Nanobody mutations against a putative anti-sigma-factor antagonist

The starting design is a 120-residue nanobody that sits against a largely helical face of a putative anti-sigma-factor antagonist from Magnetofaba australis.

Target sequence: MMSDSSIDIKISGRNVAITPRGKLSINNGFDETRPVLNQFRDEKAESIEVDLTHCTHIDSSGLGLLLMLQEACANKVRLLHPQPGVASVLKTALMERIMEVVA

Starting nanobody: QVQLQESGGGLVQPGGSLRLSCAASGSIFSINIMGWYRQTPGNQRELVATITIFGVARYADSLKGRFTISRENAENTVYLQMNSLKPEDTAIYYCKYTQFRRGSPPEVYWGQGTQVTVSS

Computed backbone of the complex, before any changes:
């Protein structure tokens, strides 16, 4: 099923802002995030913020993508404003122990 | 506290295949990434492939689909299937294990390395 999901990425120096809309999964975010992962593979990003305000769903592949982003970042990735359903998934998957979840 | 056991390296002719494996044991935490890096003399280790506990894999762009990473989570074991091997793939291949614990920096462990030599 085709979805209305999208992802916006802005890179400013070593700071990355990622804004997914709709479902976050490997099918809906991997191609867009690959340049970030490649650019910061060796010299890590200083900050990566993922604005989850408009993210309605996240599956296990999306959690894997977030974990890859954390590996590319020298500091904790910040996950901003998750909706209640997504926040529950993040908590169940223990992402709050690895990343900063900001309500 | 985490021990990594690599195996599967060796000598192979160009065009051949090898399968590397790496088993992690000890104080294993459930959120982790496993992967393979390789190193030639005088150079820094370079990424080959990684795979998260959630099954999401990433490869160095230069490998062009010749290598496949997979993992068996119940055994905390990662595999690297290397096909169509070329002399330029000759290197020491290192298993990397990164686990994530609350309130701590990521814990990174490296294996001892296994030699892969591609030569006629």
């Amino acid at each position: 099923m085709m979805s209305d999901s999208s992802i916006d990425i802005k890179i400013s120096g070593r700071n990355v802002a990622i804004t997914p809309r709709g479902k976050l999964s490997i099918n809906n975010g991997f191609d867009e995030t690959r340049p970030v992962l490649n650019q910061f593979r060796d010299e890590k990003a200083e900050s990566i913020e993922v604005d989850l305000t408009h993210c309605t769903h996240i599956d296990s592949s999306g959690l894997g993508l977030l974990l890859m982003l954390q590996e590319a970042c020298a500091n904790k990735v910040r996950l901003l404003h998750p909706q209640p359903g997504v926040a529950s998934v993040l908590k169940t998957a223990l992402m709050e122990r690895i990343m900063e979840v900001v309500a | 506290q985490v021990q990594l056991q690599e195996s599967g390296g060796g000598l192979v002719q160009p065009g051949g295949s090898l399968r590397l494996s790496c088993a992690a044991s000890g104080s294993i935490f459930s959120i982790n990434i496993m992967g393979w890096y390789r190193q030639t003399p005088g150079n820094q280790r370079e990424l080959v492939a990684t795979i998260t506990i959630f099954g999401v894999a990433r490869y160095a762009d230069s490998l062009k689909g010749r290598f496949t990473i997979s993992r068996e989570n119940a055994e905390n074991t990662v595999y690297l299937q290397m096909n169509s091997l070329k002399p330029e793939d000759t290197a020491i291949y290192y298993c990397k294990y990164t686990q994530f614990r609350r309130g701590s920096p990521p814990e990174v462990y490296w294996g001892q390395g296994t030699q892969v030599t591609v030569s006629s």

All structures and effects here are computed predictions about the interface, not measurements. Each chain is numbered sequentially, without an antibody numbering scheme.

The binder's CDR2 loop lays Thr52, Phe54 and Val56 around target Gly64, while binder Arg58 reaches target Leu37 and Asn38. CDR1 and CDR3 both meet target Leu67. Each trial mutates the parent sequence, meaning the best design so far, and is compared with it.

1. Q: Is leucine in place of Phe100 likely to harm binding? A: Yes, it is predicted to be harmful. This CDR3 ring rests against target Leu67, Gln70 and Ile98, and with leucine the binder has no reliable placement. A smaller, branched side chain may cover that patch less well.

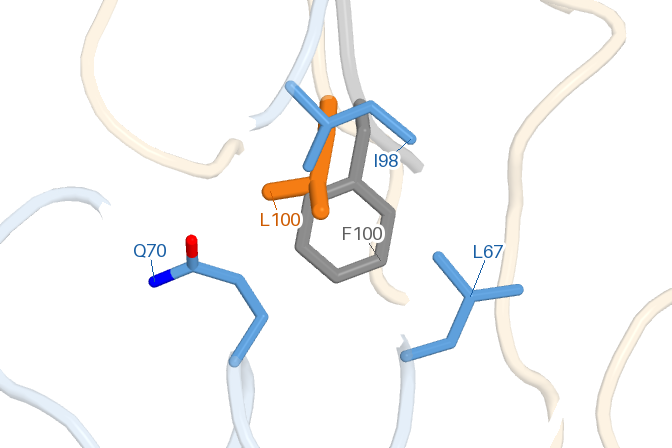
Leucine in place of Phe100 near target Leu67, Gln70 and Ile98, with the old side chain gray, the new one orange and target residues blue. Here and below, any dashes link polar atoms that lie close in one sampled model; the description keeps to bonds found in a majority of the models.

2. Q: Which label fits valine in place of Asn32: beneficial, detrimental or neutral? A: Detrimental, by prediction. Asn32, in CDR1, only grazes target Leu67, and the mutant's position on the target is uncertain. The contacts do not explain the loss.

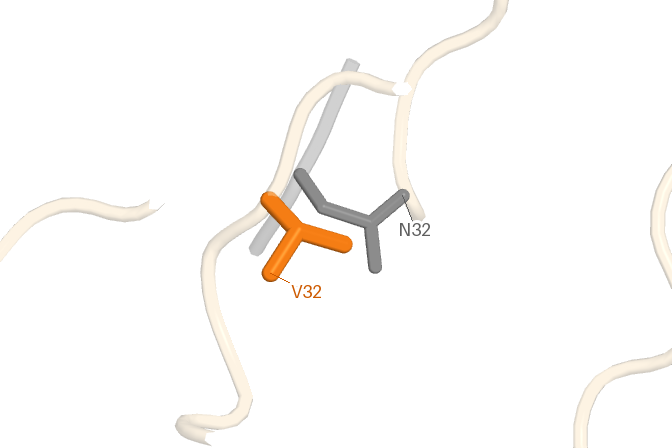
Valine in place of Asn32, with no target residue near enough to draw.

3. Q: In short, what is the expected effect of phenylalanine in place of Thr52? A: It is expected to diminish binding. The small CDR2 threonine fits against target Gly64, Leu67 and Met68. A ring may be too bulky there, although the mutant gives no dependable complex to inspect.

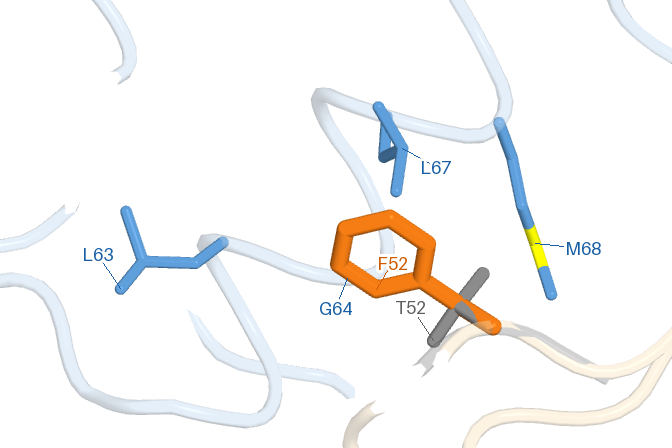
Phenylalanine in place of Thr52, overlaid on the parent's pose, with target Leu63, Gly64, Leu67 and Met68.

4. Q: Does asparagine in place of Lys96 make a better binder? A: No, a far worse one is predicted. Lys96, in CDR3, has only marginal contact with target Glu71, and the mutant cannot be placed with confidence. Neutral asparagine may forfeit an attraction between opposite charges, which can act without close contact.

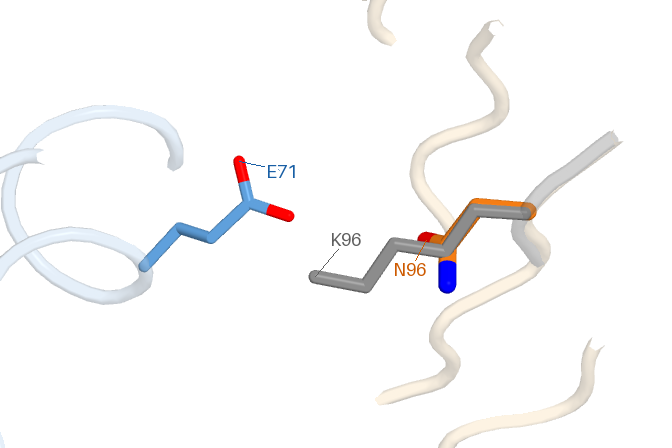
Asparagine in place of Lys96, overlaid on the parent's pose, with target Glu71.

5. Q: Does tyrosine in place of Arg102 improve binding, or is it a liability? A: It is a predicted liability. Arg102, in CDR3, lies against target Arg97 despite their shared positive charge. Tyrosine removes that pairing but leaves the binding arrangement uncertain, so the contacts offer no clear reason.

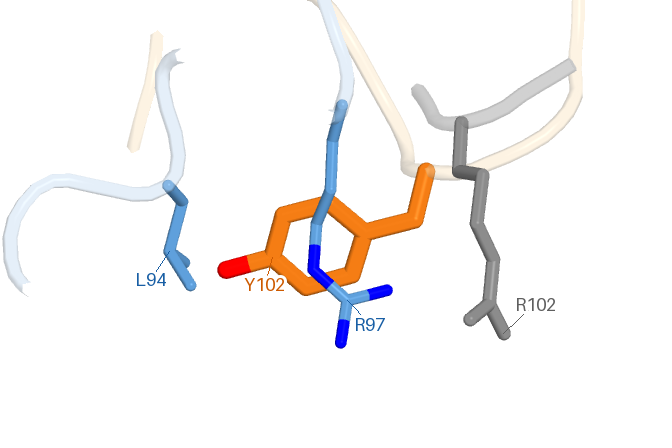
Tyrosine in place of Arg102, overlaid on the parent's pose, with target Leu94 and Arg97.

6. Q: Is aspartate in place of Arg58 likely to harm binding? A: Yes, harm is predicted. This CDR2 arginine hydrogen-bonds to target Asn38 and the Leu37 backbone, and leans on Leu37 and Met68. Aspartate might seem to suit nearby target Arg41, yet no convincing complex emerges. A short, charged group probably sits poorly beside those nonpolar side chains.

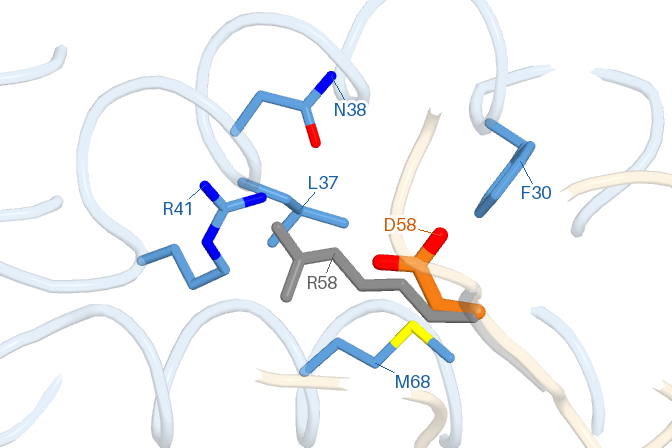
Aspartate in place of Arg58, overlaid on the parent's pose, with target Phe30, Leu37, Asn38, Arg41 and Met68.

7. Q: Is leucine in place of Phe54 best labelled beneficial, detrimental or neutral? A: Detrimental, as modelled. The CDR2 ring covers target Leu63, Gly64, Leu67 and Met95, whereas the mutant finds no clear seat. Leucine is also hydrophobic, which suggests that the ring's size or flatness matters.

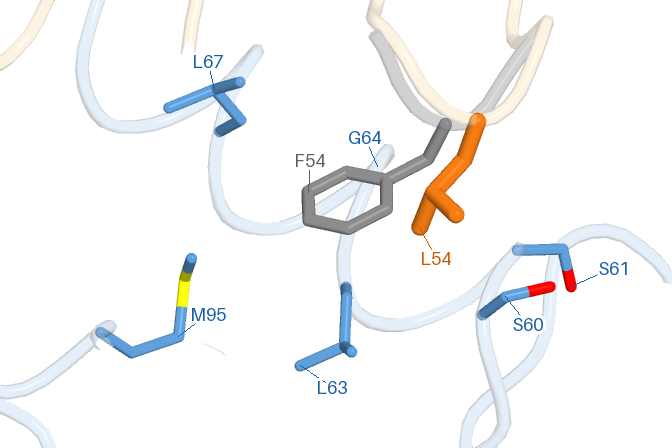
Leucine in place of Phe54, overlaid on the parent's pose, with target Ser60, Ser61, Leu63, Gly64, Leu67 and Met95.

8. Q: Briefly, what effect is expected from tryptophan in place of Thr52? A: Weaker binding is expected. Threonine's fit against target Gly64, Leu67 and Met68 gives way to an uncertain complex. As with phenylalanine, there seems to be too little room for a ring so near the helix.

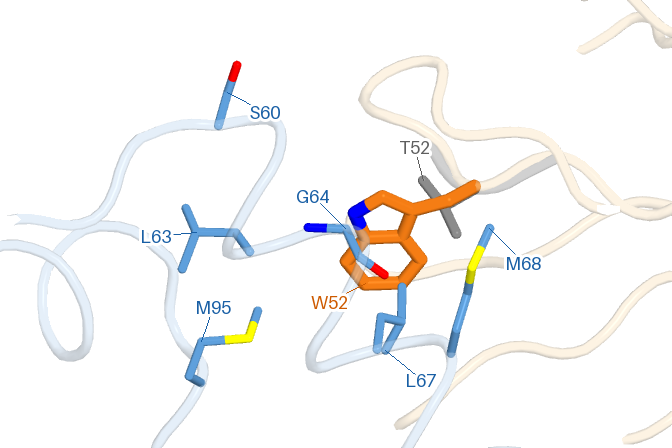
Tryptophan in place of Thr52, overlaid on the parent's pose, with target Ser60, Leu63, Gly64, Leu67, Met68 and Met95.

9. Q: Does phenylalanine in place of Arg58 make a better binder? A: Yes, a far better one is predicted. The ring gives up arginine's hydrogen bonds, keeps contact with target Leu37 and Met68, and adds Phe30 and Arg34. Binder Tyr37 now meets target Arg41, and the backbone of binder Tyr59 hydrogen-bonds to target Arg34. Nonpolar packing and removal of a positive charge near Arg41 plausibly both help. This becomes the parent sequence.

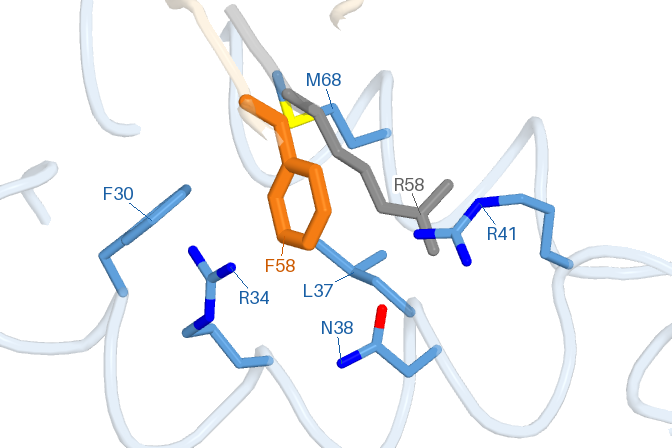
Phenylalanine in place of Arg58, with target Phe30, Arg34, Leu37, Asn38, Arg41 and Met68.

10. Q: Does methionine in place of Phe54 improve binding, or is it a liability? A: It is a large predicted liability. Methionine still touches target Leu63, Gly64 and Leu67, but target Met95 loses contact with both this position and binder Ile31. A flexible chain apparently cannot span the patch as the ring does.

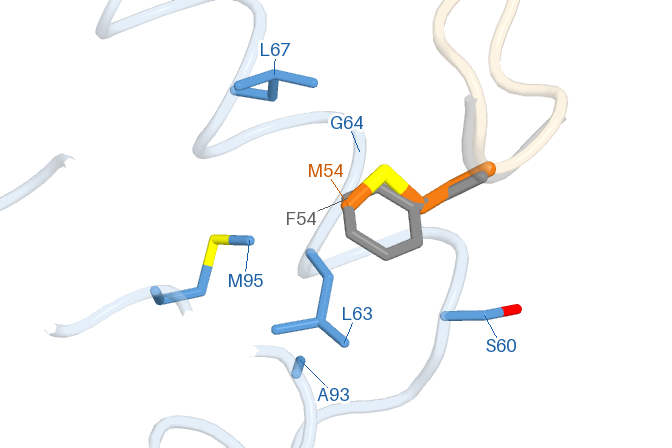
Methionine in place of Phe54, with target Ser60, Leu63, Gly64, Leu67, Ala93 and Met95.

11. Q: Is phenylalanine in place of Val56 likely to harm binding? A: No, it is predicted to be beneficial. The CDR2 ring retains valine's contacts with target Ser61, Gly64 and Met68 and extends to Ile26 and Phe30. Binder Ile33 also gains contact with target Met68. The larger side chain seems to fill hydrophobic space beyond valine's reach, and the mutation joins Phe58 in the parent sequence.

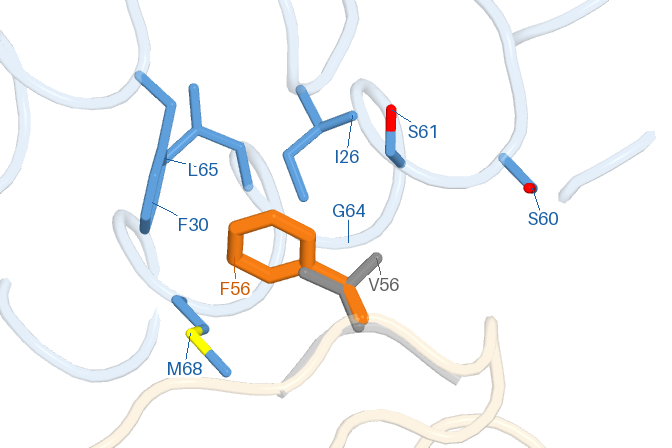
Phenylalanine in place of Val56, with target Ile26, Phe30, Ser60, Ser61, Gly64, Leu65 and Met68.

12. Q: Which label fits tyrosine in place of Phe54: beneficial, detrimental or neutral? A: Detrimental, by prediction. Tyrosine keeps target Leu63, Leu67 and Met95 and hydrogen-bonds to the Ala93 backbone, while binder Ile31 picks up target Ile98. However, packing against target Ser60, Gly64 and Ala93 is lost. Accommodating the hydroxyl may shift the ring, costing more than the new bond returns.

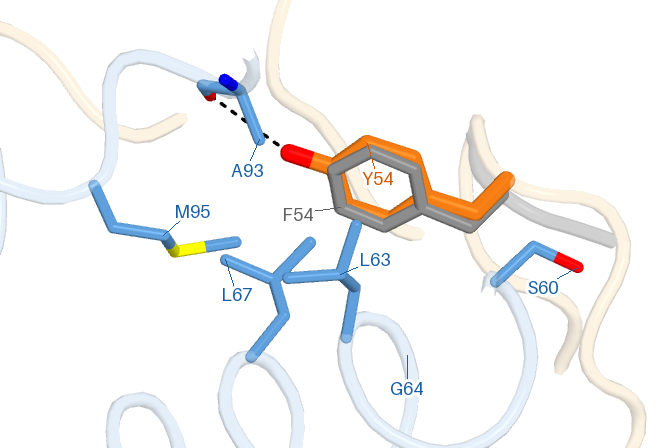
Tyrosine in place of Phe54, with target Ser60, Leu63, Gly64, Leu67, Ala93 and Met95.

13. Q: In short, what is the expected effect of proline in place of Ile51? A: It is expected to diminish binding greatly. Ile51 merely brushes target Met68, and the mutant has no trustworthy placement. Proline restricts the backbone and lacks an amide hydrogen, so it may distort CDR2.

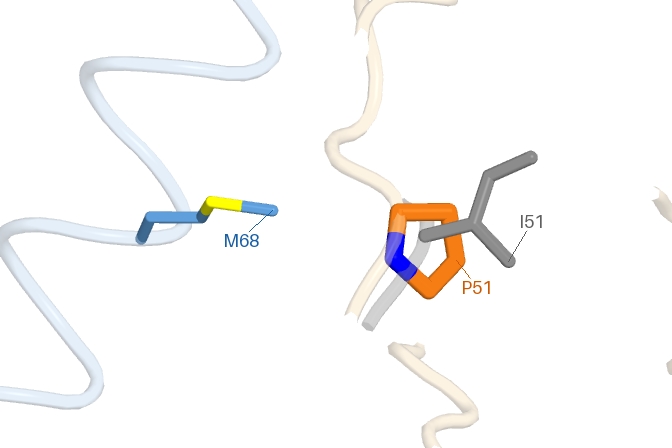
Proline in place of Ile51, overlaid on the parent's pose, with target Met68.

14. Q: Does tyrosine in place of Ile53 make a better binder? A: No, a much worse one is predicted. This CDR2 isoleucine scarcely reaches target Leu67, and tyrosine makes no consistent contact with the target. Direct contacts do not account for so large a loss.

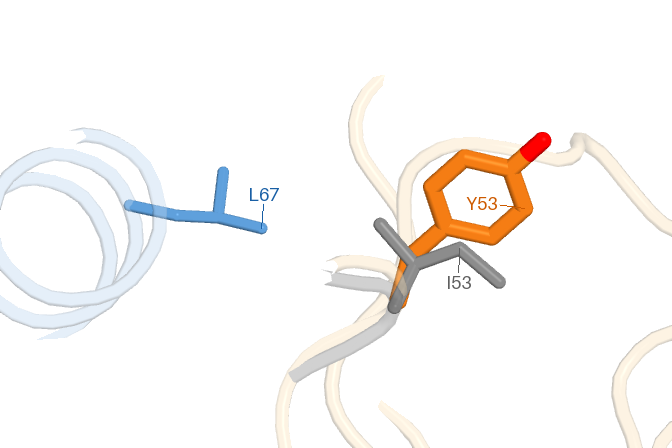
Tyrosine in place of Ile53, with target Leu67.

15. Q: Does tyrosine in place of Phe58 improve binding, or is it a liability? A: It is a liability, as modelled. The ring still meets target Phe30, Arg34 and Met68, but trades contact with Leu37 for a hydrogen bond to Asn38. Nonpolar packing appears to be worth more here than the polar bond.

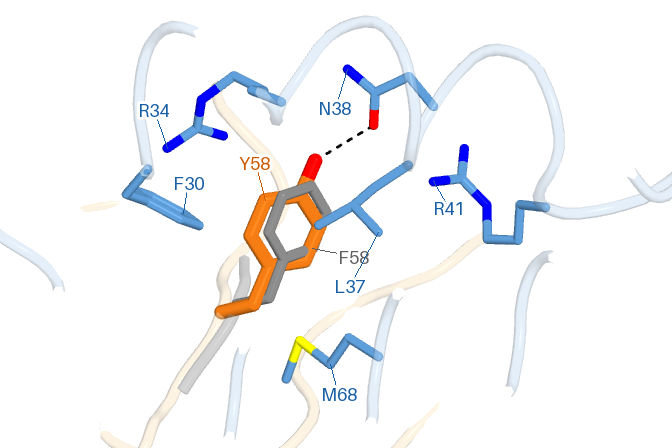
Tyrosine in place of Phe58, with target Phe30, Arg34, Leu37, Asn38, Arg41 and Met68.

16. Q: Is tyrosine in place of Phe100 likely to harm binding? A: Yes, it is predicted to be very harmful. Tyrosine keeps target Gln70 and Ile98 and exchanges packing against Glu71 for a hydrogen bond, but leaves Leu67. Binder Ile31 gains target Ile98, while binder Ile33 and Tyr37 lose target Met68 and Arg41, respectively. Satisfying the hydroxyl may unsettle the wider interface.

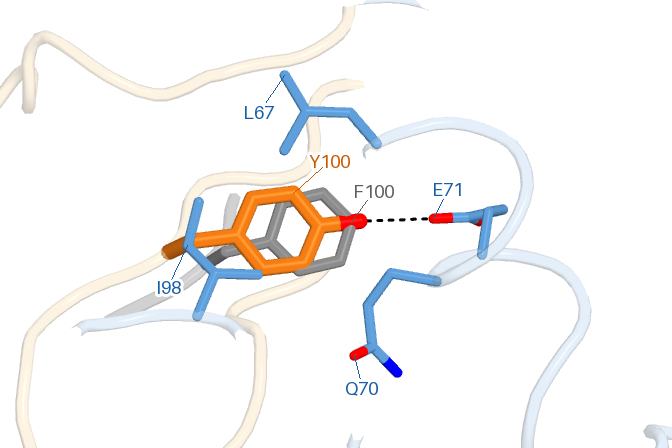
Tyrosine in place of Phe100, with target Leu67, Gln70, Glu71 and Ile98.

17. Q: Is tyrosine in place of Phe56 best labelled beneficial, detrimental or neutral? A: Beneficial, by prediction. Tyrosine preserves the contacts with target Ile26, Phe30, Ser61, Gly64 and Met68, and adds Leu65. No new hydrogen bond appears, so the benefit may come from extra reach without loss of packing. Tyr56 is carried into the parent sequence.

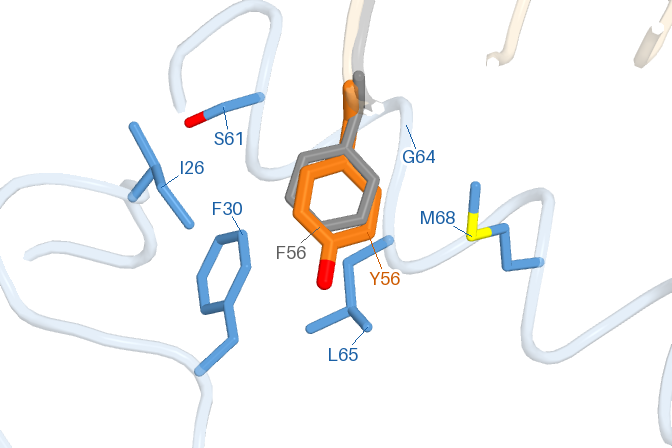
Tyrosine in place of Phe56, with target Ile26, Phe30, Ser61, Gly64, Leu65 and Met68.

18. Q: Briefly, what effect is expected from alanine in place of Thr52? A: Binding is expected to stay about the same. Alanine touches target Gly64 but falls short of Leu67 and Met68, which other binder residues also cover. Smallness seems to matter more here than those contacts. The parent sequence keeps threonine.

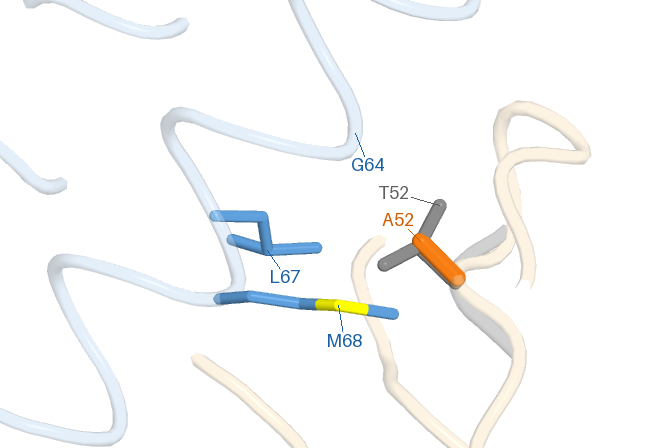
Alanine in place of Thr52, with target Gly64, Leu67 and Met68.

19. Q: Does glutamine in place of Phe58 make a better binder? A: No, a worse one is predicted. Glutamine maintains contact with target Leu37 and Met68 but loses Arg34. Its flexible, polar side chain probably covers this surface less well than a broad nonpolar ring.

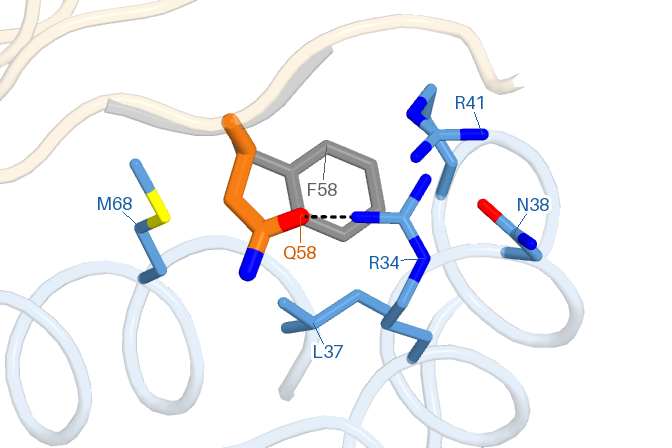
Glutamine in place of Phe58, with target Arg34, Leu37, Asn38, Arg41 and Met68.

The best design overall carries tyrosine in place of Val56 and phenylalanine in place of Arg58. It is predicted to bind far better than the starting design, and its interface is modelled with confidence.

Final nanobody: QVQLQESGGGLVQPGGSLRLSCAASGSIFSINIMGWYRQTPGNQRELVATITIFGYAFYADSLKGRFTISRENAENTVYLQMNSLKPEDTAIYYCKYTQFRRGSPPEVYWGQGTQVTVSS

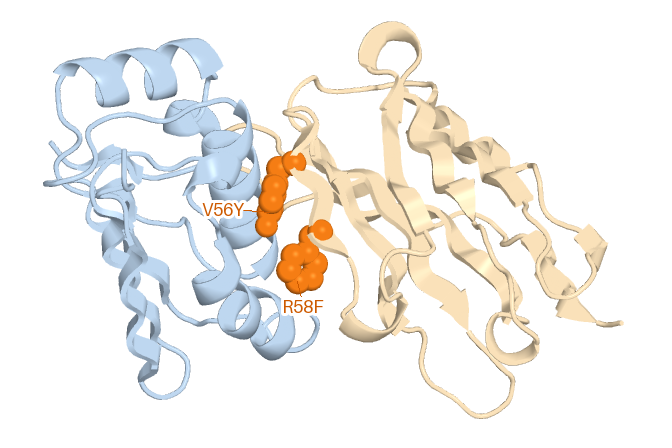
The whole final complex, with the target pale blue, the binder pale orange, and the binder's changed side chains, Tyr56 and Phe58, as orange spheres.

For this target, the predictions favor aromatic side chains around the helix bearing Gly64, Leu67 and Met68. Binder position 56 does best with tyrosine, which reaches target Ile26, Phe30 and Leu65. Phenylalanine is the best residue tried at binder position 54, over target Leu63, Gly64 and Met95; at 58, against target Arg34, Leu37 and Met68; and at 100, against target Leu67 and Ile98. Binder position 52 suits something small, either threonine or alanine.

Around that core, binder Ile31 and Ile33 add nonpolar contact, and the final model has salt bridges from binder Lys96 to target Glu71 and from binder Asp61 to target Arg34. The predictions favor keeping Lys96, along with binder Asn32, Ile51, Ile53 and Arg102, although each has been compared with only one replacement. They disfavor bulky rings at 52, proline at 51, nonaromatic substitutes at 54, 58 and 100, and hydroxyls that win a hydrogen bond at the expense of existing packing.